The target was the flagellar protein FliJ from an unclassified Sulfitobacter. The binding site lay where its N-terminal segment met a helical stretch near the C-terminus, a surface of aliphatic side chains bordered by charged ones.

Target sequence: MTDLPTLARITRAGYDREKQKLQQVIAEETALRTELARLGEMEQEARKNTDDTHRSLGADVIWQGWLGRTRTDLNMKLARVLAVKAHHQTKVRKAYGKVLVLDELLADAHDTRKQRLAKQALLRAIDQSLF

Starting design, a 77-residue minibinder: SSFSLLISSLSSEEKRRMAPAALPLAREYVRAFAAADDDGGGPEEREALSSMAIFFILMYFKLQDAVDEEEEEEEEE

Backbone model:
């Protein structure tokens, strides 16, 4: 049997699980962006040698082709990861919405119980004063 | 589960109408549970009220998820 506090704990556990899935996707995004940044550093170092003779020997063209293909591959992977990230961001938002609903309902239950207990105490005091 | 069968039998318009109604019903049963007296036949009545509250909370979650999924499909078209 599930009671309201137990449902709230289960719901928050589901939210935590969705957050963990999103964190894994963010780690994938970060790794790809780090690879792209490293590729940019390699491209910058190649430009330091642009006025050297190796460019006139055709090696620069082969290297730039590899850089271009690698950048395209990493950007395609990043685009796919960003689509997966957007999906998990939506799932996390929806799971958190459920947590907020249950937190509100638990607060309502608490306030209602307080009002019941206060009313009972008042009625008991009134009953004693009649006699 | 029985929630999945119930929700699959509803039209998109029925889901959109029922979703906002399920939450107020859940709230009413939560308040009734919290207001229920512990004397007399209280334990069984309170458990029944708690069960109804849980039922409408889960119905609200399932209906809202179904409405959101249909809206996502429309956006992808």

All structures and effects described here were computed, not measured, and may not reflect real binding. Each step was compared with the best design so far, termed the reference. Mutations always refer to the binder, which engaged the target through helices 2 and 3.

With Leu58→Thr + Phe61→Leu, the binder was expected to bind less tightly. In helix 3, Phe61 had rested against target Lys98, Val101 and Leu102, whereas leucine reached only Leu102. Position 58 grazed target Leu7 before and after, so the lost ring was the likelier cause.

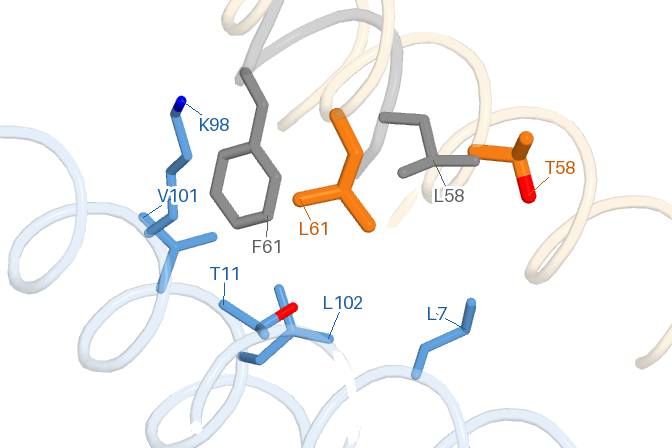
Phe61→Leu + Leu58→Thr near target Leu7, Lys98, Val101 and Leu102, with old side chains gray, new ones orange and target residues blue. Here and below, any dashes link polar atoms that lie close in one sampled model; a bond that most other predictions lack is treated as absent in the text.

In the Val30→Phe + Ala34→Val variant, the predicted interaction was roughly preserved. Both positions lay in helix 2. Phe30 kept target Leu4 and Ala109 but exchanged Leu105 for Leu106. Val34 met target Arg113, giving up alanine's packing with Ala109 and Thr112 and its backbone hydrogen bond to Arg116. Gains and losses may have cancelled.

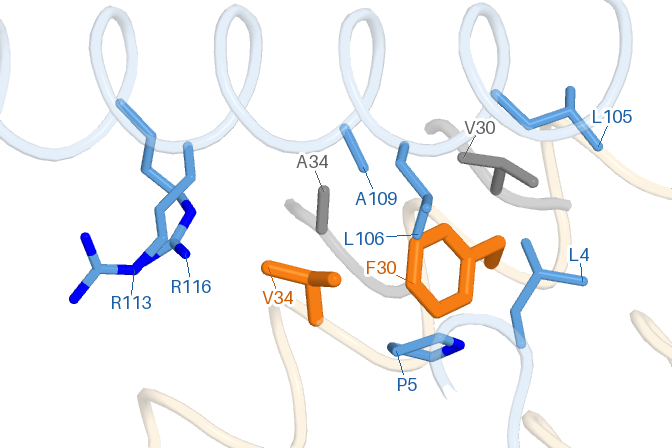
Val30→Phe + Ala34→Val near target Leu4, Leu105, Leu106, Ala109 and Arg113.

Ile57→Trp + Phe61→Tyr, within the binding region, strongly disfavored predicted binding, and the variant could not be placed reliably. Ile57 had nestled among target Leu7, Leu102 and Leu105, where tryptophan may have been too bulky, although the tyrosine could also have been responsible.

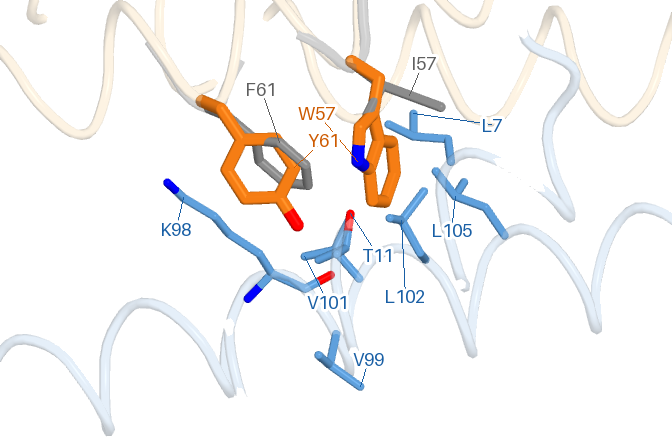
Ile57→Trp + Phe61→Tyr laid onto the earlier pose, near target Leu7, Lys98, Leu102 and Leu105.

When the binder carried Val30→Tyr + Arg31→His, its predicted affinity fell. Tyr30 retained valine's contacts and added target Leu106, but His31 merely leaned on Ala109, where arginine had formed a salt bridge with target Asp108. Binder Arg27 also lost its bridge to Glu104. Weaker pairing with these acids may have outweighed new bridges from binder Asp38 to Arg113 and Arg116.

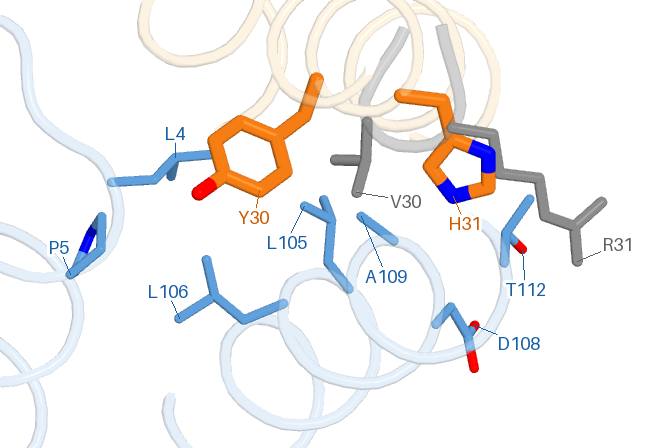
Val30→Tyr + Arg31→His near target Leu105, Leu106, Asp108 and Ala109.

Given Ser50→Asn + Phe61→Tyr, computed binding dropped. In helix 3, Asn50 gained a hydrogen bond to the backbone of target Thr2, which serine had only brushed. Tyr61 kept target Lys98 but lost Val101 and Leu102, suggesting that its hydroxyl suited this nonpolar patch poorly.

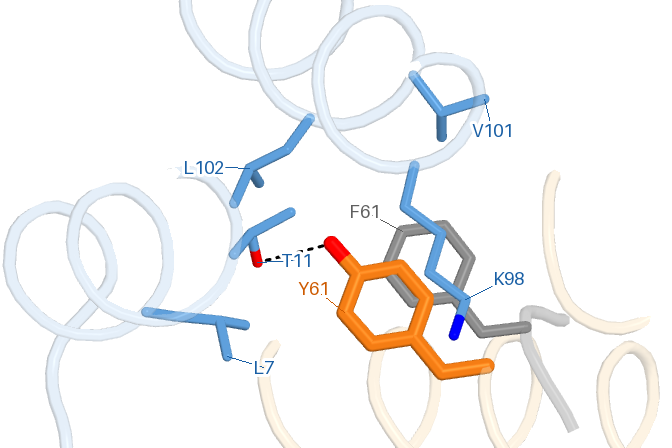
Phe61→Tyr near target Lys98, Val101 and Leu102.

Engineered into the reference, Arg46→Asn + Phe61→Tyr greatly loosened predicted binding and left the docking uncertain. Removing Arg46 from beside the like charge of target Arg113 might have been expected to help. Tyr61, by now common to several weakened variants, was the stronger suspect.

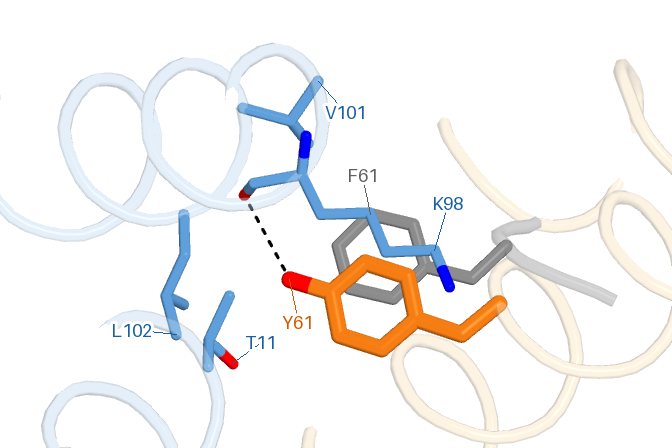
Phe61→Tyr beside target Thr11, Lys98, Val101 and Leu102.

With Phe61→Gln, the binder was expected to bind far less tightly, and no dependable complex emerged. This single mutation isolated the importance of Phe61. A polar amide presumably could not replace a ring covering target Val101, Leu102 and the aliphatic stem of Lys98.

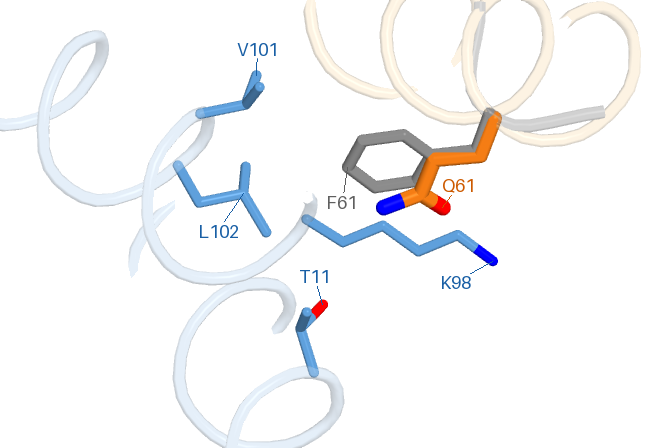
Phe61→Gln laid onto the earlier pose, near target Lys98, Val101 and Leu102.

In the Ala34→Gln variant, the modelled interaction was essentially unchanged. Glutamine still touched target Ala109 but lost the Thr112 contact and the backbone bond to Arg116. The position evidently had room for a longer side chain, though this polar one brought no net benefit.

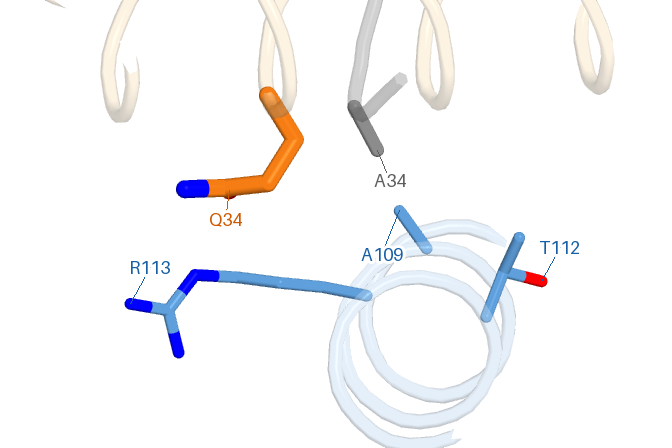
Ala34→Gln near target Ala109, Thr112 and Arg113.

Ala34→Leu favored predicted binding and became the reference. Leucine kept target Ala109 and reached His110 in place of Thr112 and Arg116, while binder Val30 shifted from Ala109 to Leu106. Binder Leu23 also met Leu105, but it had done so with Gln34 too. The advantage therefore probably came from leucine's nonpolar reach along the target helix.

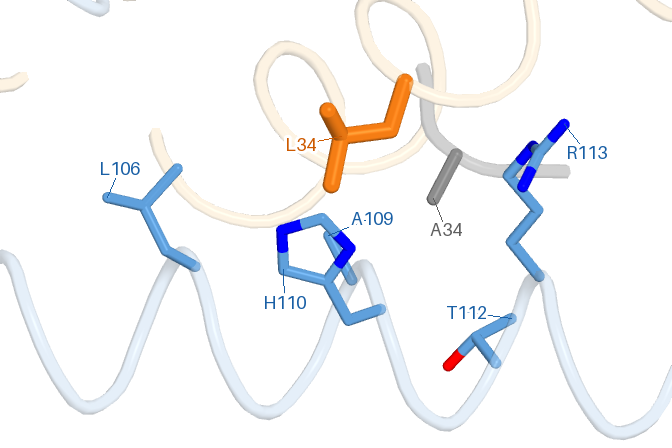
Ala34→Leu near target Leu106, Ala109, His110 and Thr112.

When the binder carried Asp39→Ser + Glu72→Ile, its computed affinity declined. Glu72, late in helix 3, had formed a salt bridge with target Lys94, and Asp39 in helix 2 had lain just within reach of Arg116. Neither replacement held a contact, consistent with a need for acids opposite these basic edges.

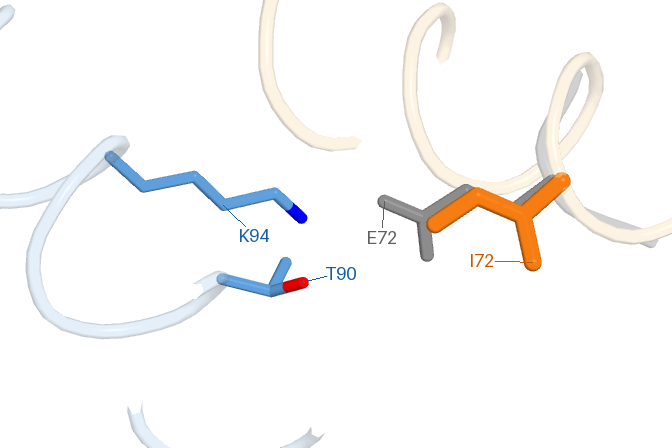
Glu72→Ile near target Thr90 and Lys94.

Given Val30→Leu + Tyr60→Ser, predicted binding dropped sharply. Val30 had touched target Leu4, Leu105 and Leu106, but leucine kept only Leu105. In helix 3, Ser60 lost the tyrosine's packing against target Val101. Both helices thus gave up nonpolar contact, and their shares of the loss could not be separated.

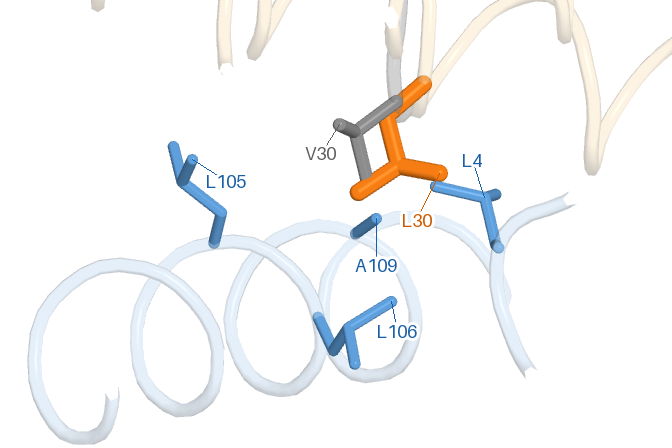
Val30→Leu near target Leu4, Leu105 and Leu106.

Introduced into the reference, Ala26→Trp + Ile57→Met severely loosened modelled binding, with no trustworthy placement. Ala26 in helix 2 had skimmed target Leu105, perhaps leaving too little space for an indole. Flexible methionine may also have fitted target Leu7, Leu102 and Leu105 less well than branched isoleucine.

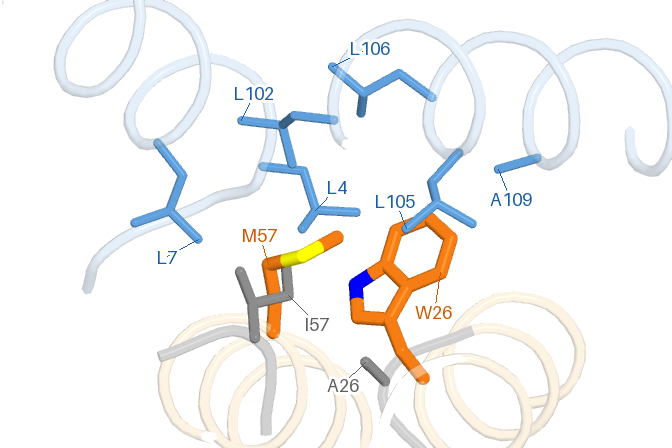
Ile57→Met + Ala26→Trp near target Leu7, Leu102 and Leu105.

With Ala35→Gln, the binder was expected to bind about as tightly. Alanine, in helix 2, had scarcely reached target Arg116, whereas glutamine hydrogen-bonded to it and lay against both it and Arg113. However, the salt bridge to Arg116 passed from binder Asp38 to Asp39, suggesting a reshuffle of polar partners without net gain.

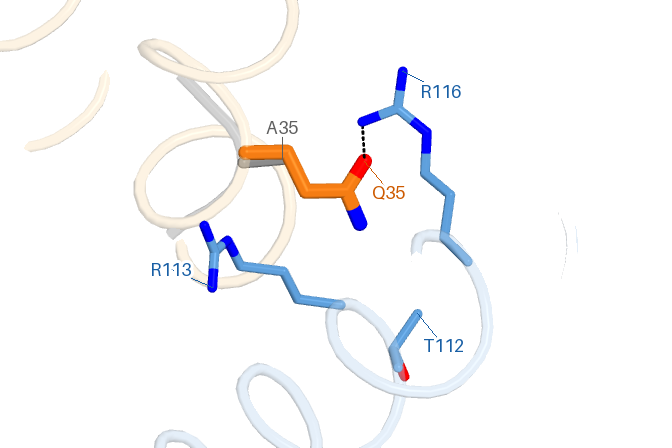
Ala35→Gln near target Thr112, Arg113 and Arg116.

In the Asp65→Tyr + Asp68→Tyr variant, the predicted interaction was greatly weakened. Both helix 3 tyrosines packed against target Lys94, which Asp68 had only grazed, but the salt bridge from Asp65 to target Lys98 disappeared. Aromatic contact apparently could not substitute for negative charge beside these lysines.

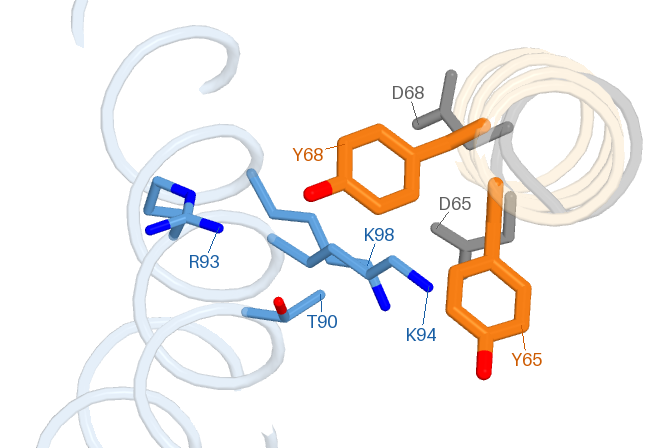
Asp65→Tyr + Asp68→Tyr near target Lys94 and Lys98.

Val30→Leu + Ile57→Lys, in the middle of the binding region, heavily disfavored computed binding and gave no credible arrangement. Lysine would have put a charge among target Leu7, Leu102 and Leu105, a likely penalty. Leu30 had already appeared in a much weaker variant and may have contributed.

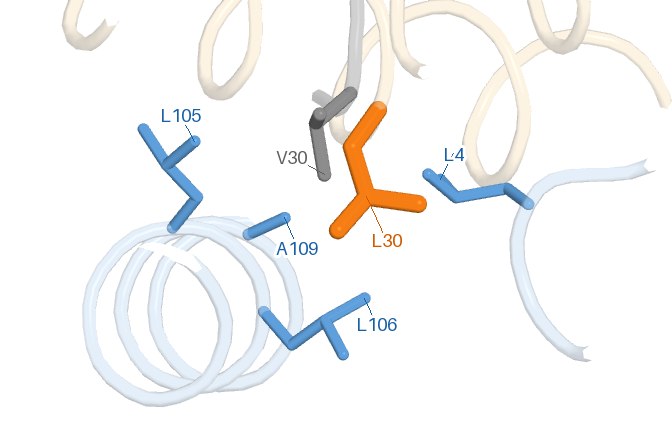
Val30→Leu laid onto the earlier pose, near target Leu4, Leu105 and Leu106.

When the binder carried Ser50→Glu + Leu58→Ile, its predicted affinity rose, and both mutations entered the reference. Glu50 kept the hydrogen bond that serine had by then formed to the backbone of target Leu4, and added packing against Asp3 and Leu4. A carboxylate suits the exposed amides at the start of a helix, which may have offset repulsion from Asp3. Ile58 made no lasting contact, and its contribution was not isolated.

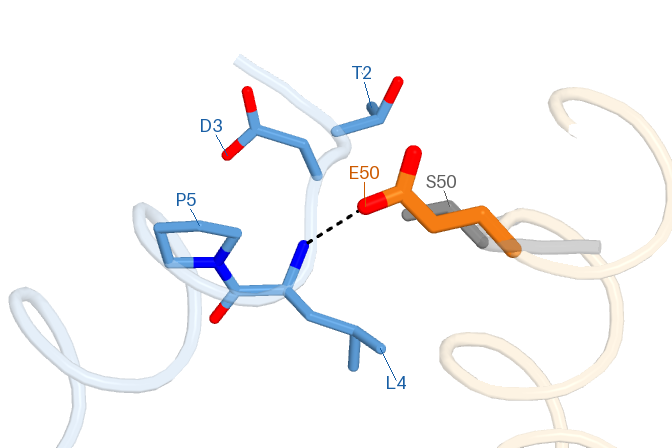
Ser50→Glu near target Thr2, Asp3, Leu4 and Pro5.

Given Val30→Ala + Phe33→Tyr, modelled binding fell steeply. Ala30 lost valine's contact with target Leu106 and only brushed Leu105 and Ala109, while binder Leu23 and Arg27 slipped off Leu105. Tyr33 met target Leu4 as phenylalanine had. Underfilling beneath helix 2 was a plausible cause, although a cost from the new hydroxyl was not excluded.

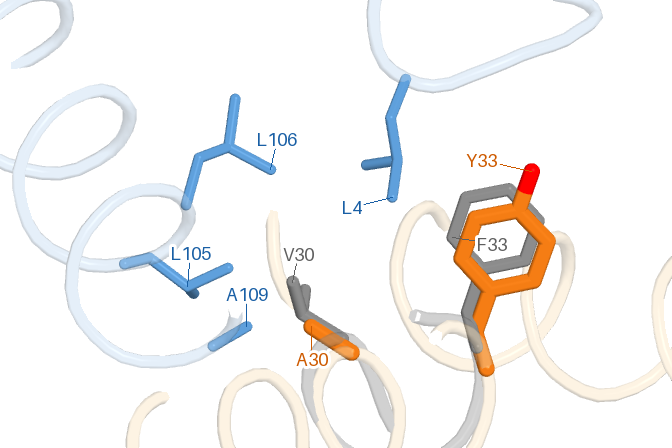
Val30→Ala + Phe33→Tyr near target Leu4, Leu105, Leu106 and Ala109.

Engineered into the reference, Glu47→Arg + Ile54→Val tightened predicted binding, and both were carried forward. In helix 3, Val54 kept target Asp3 and Leu4 and exchanged Leu7 for Thr2, while binder Ile58 took up Leu7. The smaller side chain may have let the target's N-terminus settle closer. Position 47 had no stable contact in either form, so contacts did not explain any part it played.

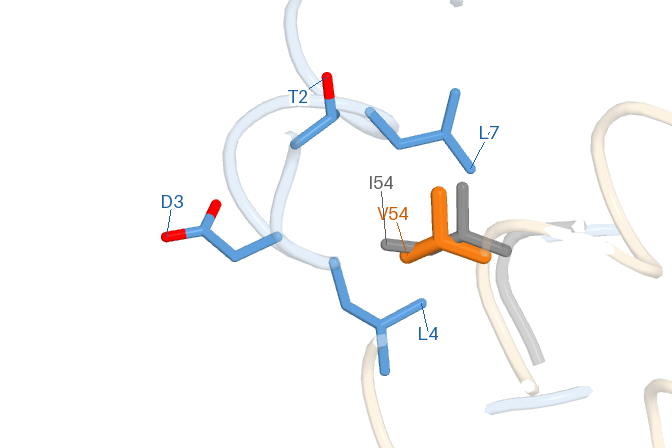
Ile54→Val near target Thr2, Asp3, Leu4 and Leu7.

With Ser8→Ala + Glu70→Asp, the binder was expected to bind about as tightly, and the reference was unchanged. Neither position, in helices 1 and 3 respectively, engaged the target steadily before or after these conservative changes.

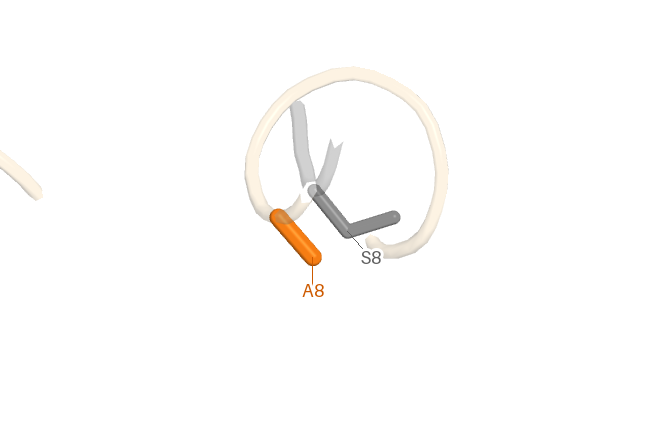
Ser8→Ala, with no target residue close enough to be drawn.

The best design combined Ala34→Leu, Glu47→Arg, Ser50→Glu, Ile54→Val and Leu58→Ile. It was predicted to bind far better than the starting design, with a confidently modelled interface.

Final sequence: SSFSLLISSLSSEEKRRMAPAALPLAREYVRAFLAADDDGGGPEERRALESMAVFFIIMYFKLQDAVDEEEEEEEEE

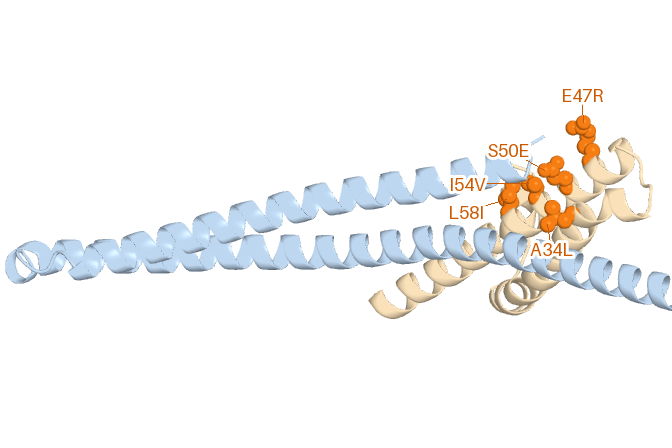
The final complex, with the target pale blue, the binder pale orange and side chains differing from the start as orange spheres.

Overall, the predictions favored a closely fitted nonpolar core. Binder Phe61 over target Lys98 and Val101 was the clearest requirement, supported by Tyr60 on Val101, Ile57 on Leu7 and Leu105, and Val30 on Leu105 and Leu106. Leucine was preferred at binder position 34, against target Ala109 and His110. The target's N-terminal segment was best served by Phe33, Glu50, Val54 and Ile58, with the glutamate bonded to the Leu4 backbone. Around this core, the predictions favored complementary charges: binder Arg31 opposite Asp108, Asp38 opposite Arg113 and Arg116, Asp65 opposite Lys98, and Glu72 opposite Lys94.

They disfavored replacing Phe61 or Ile57, placing alanine or leucine at position 30, and exchanging the acids that faced the target's lysines for uncharged residues. Apart from Phe61, those warnings rested on paired mutations and were less certain for any single position.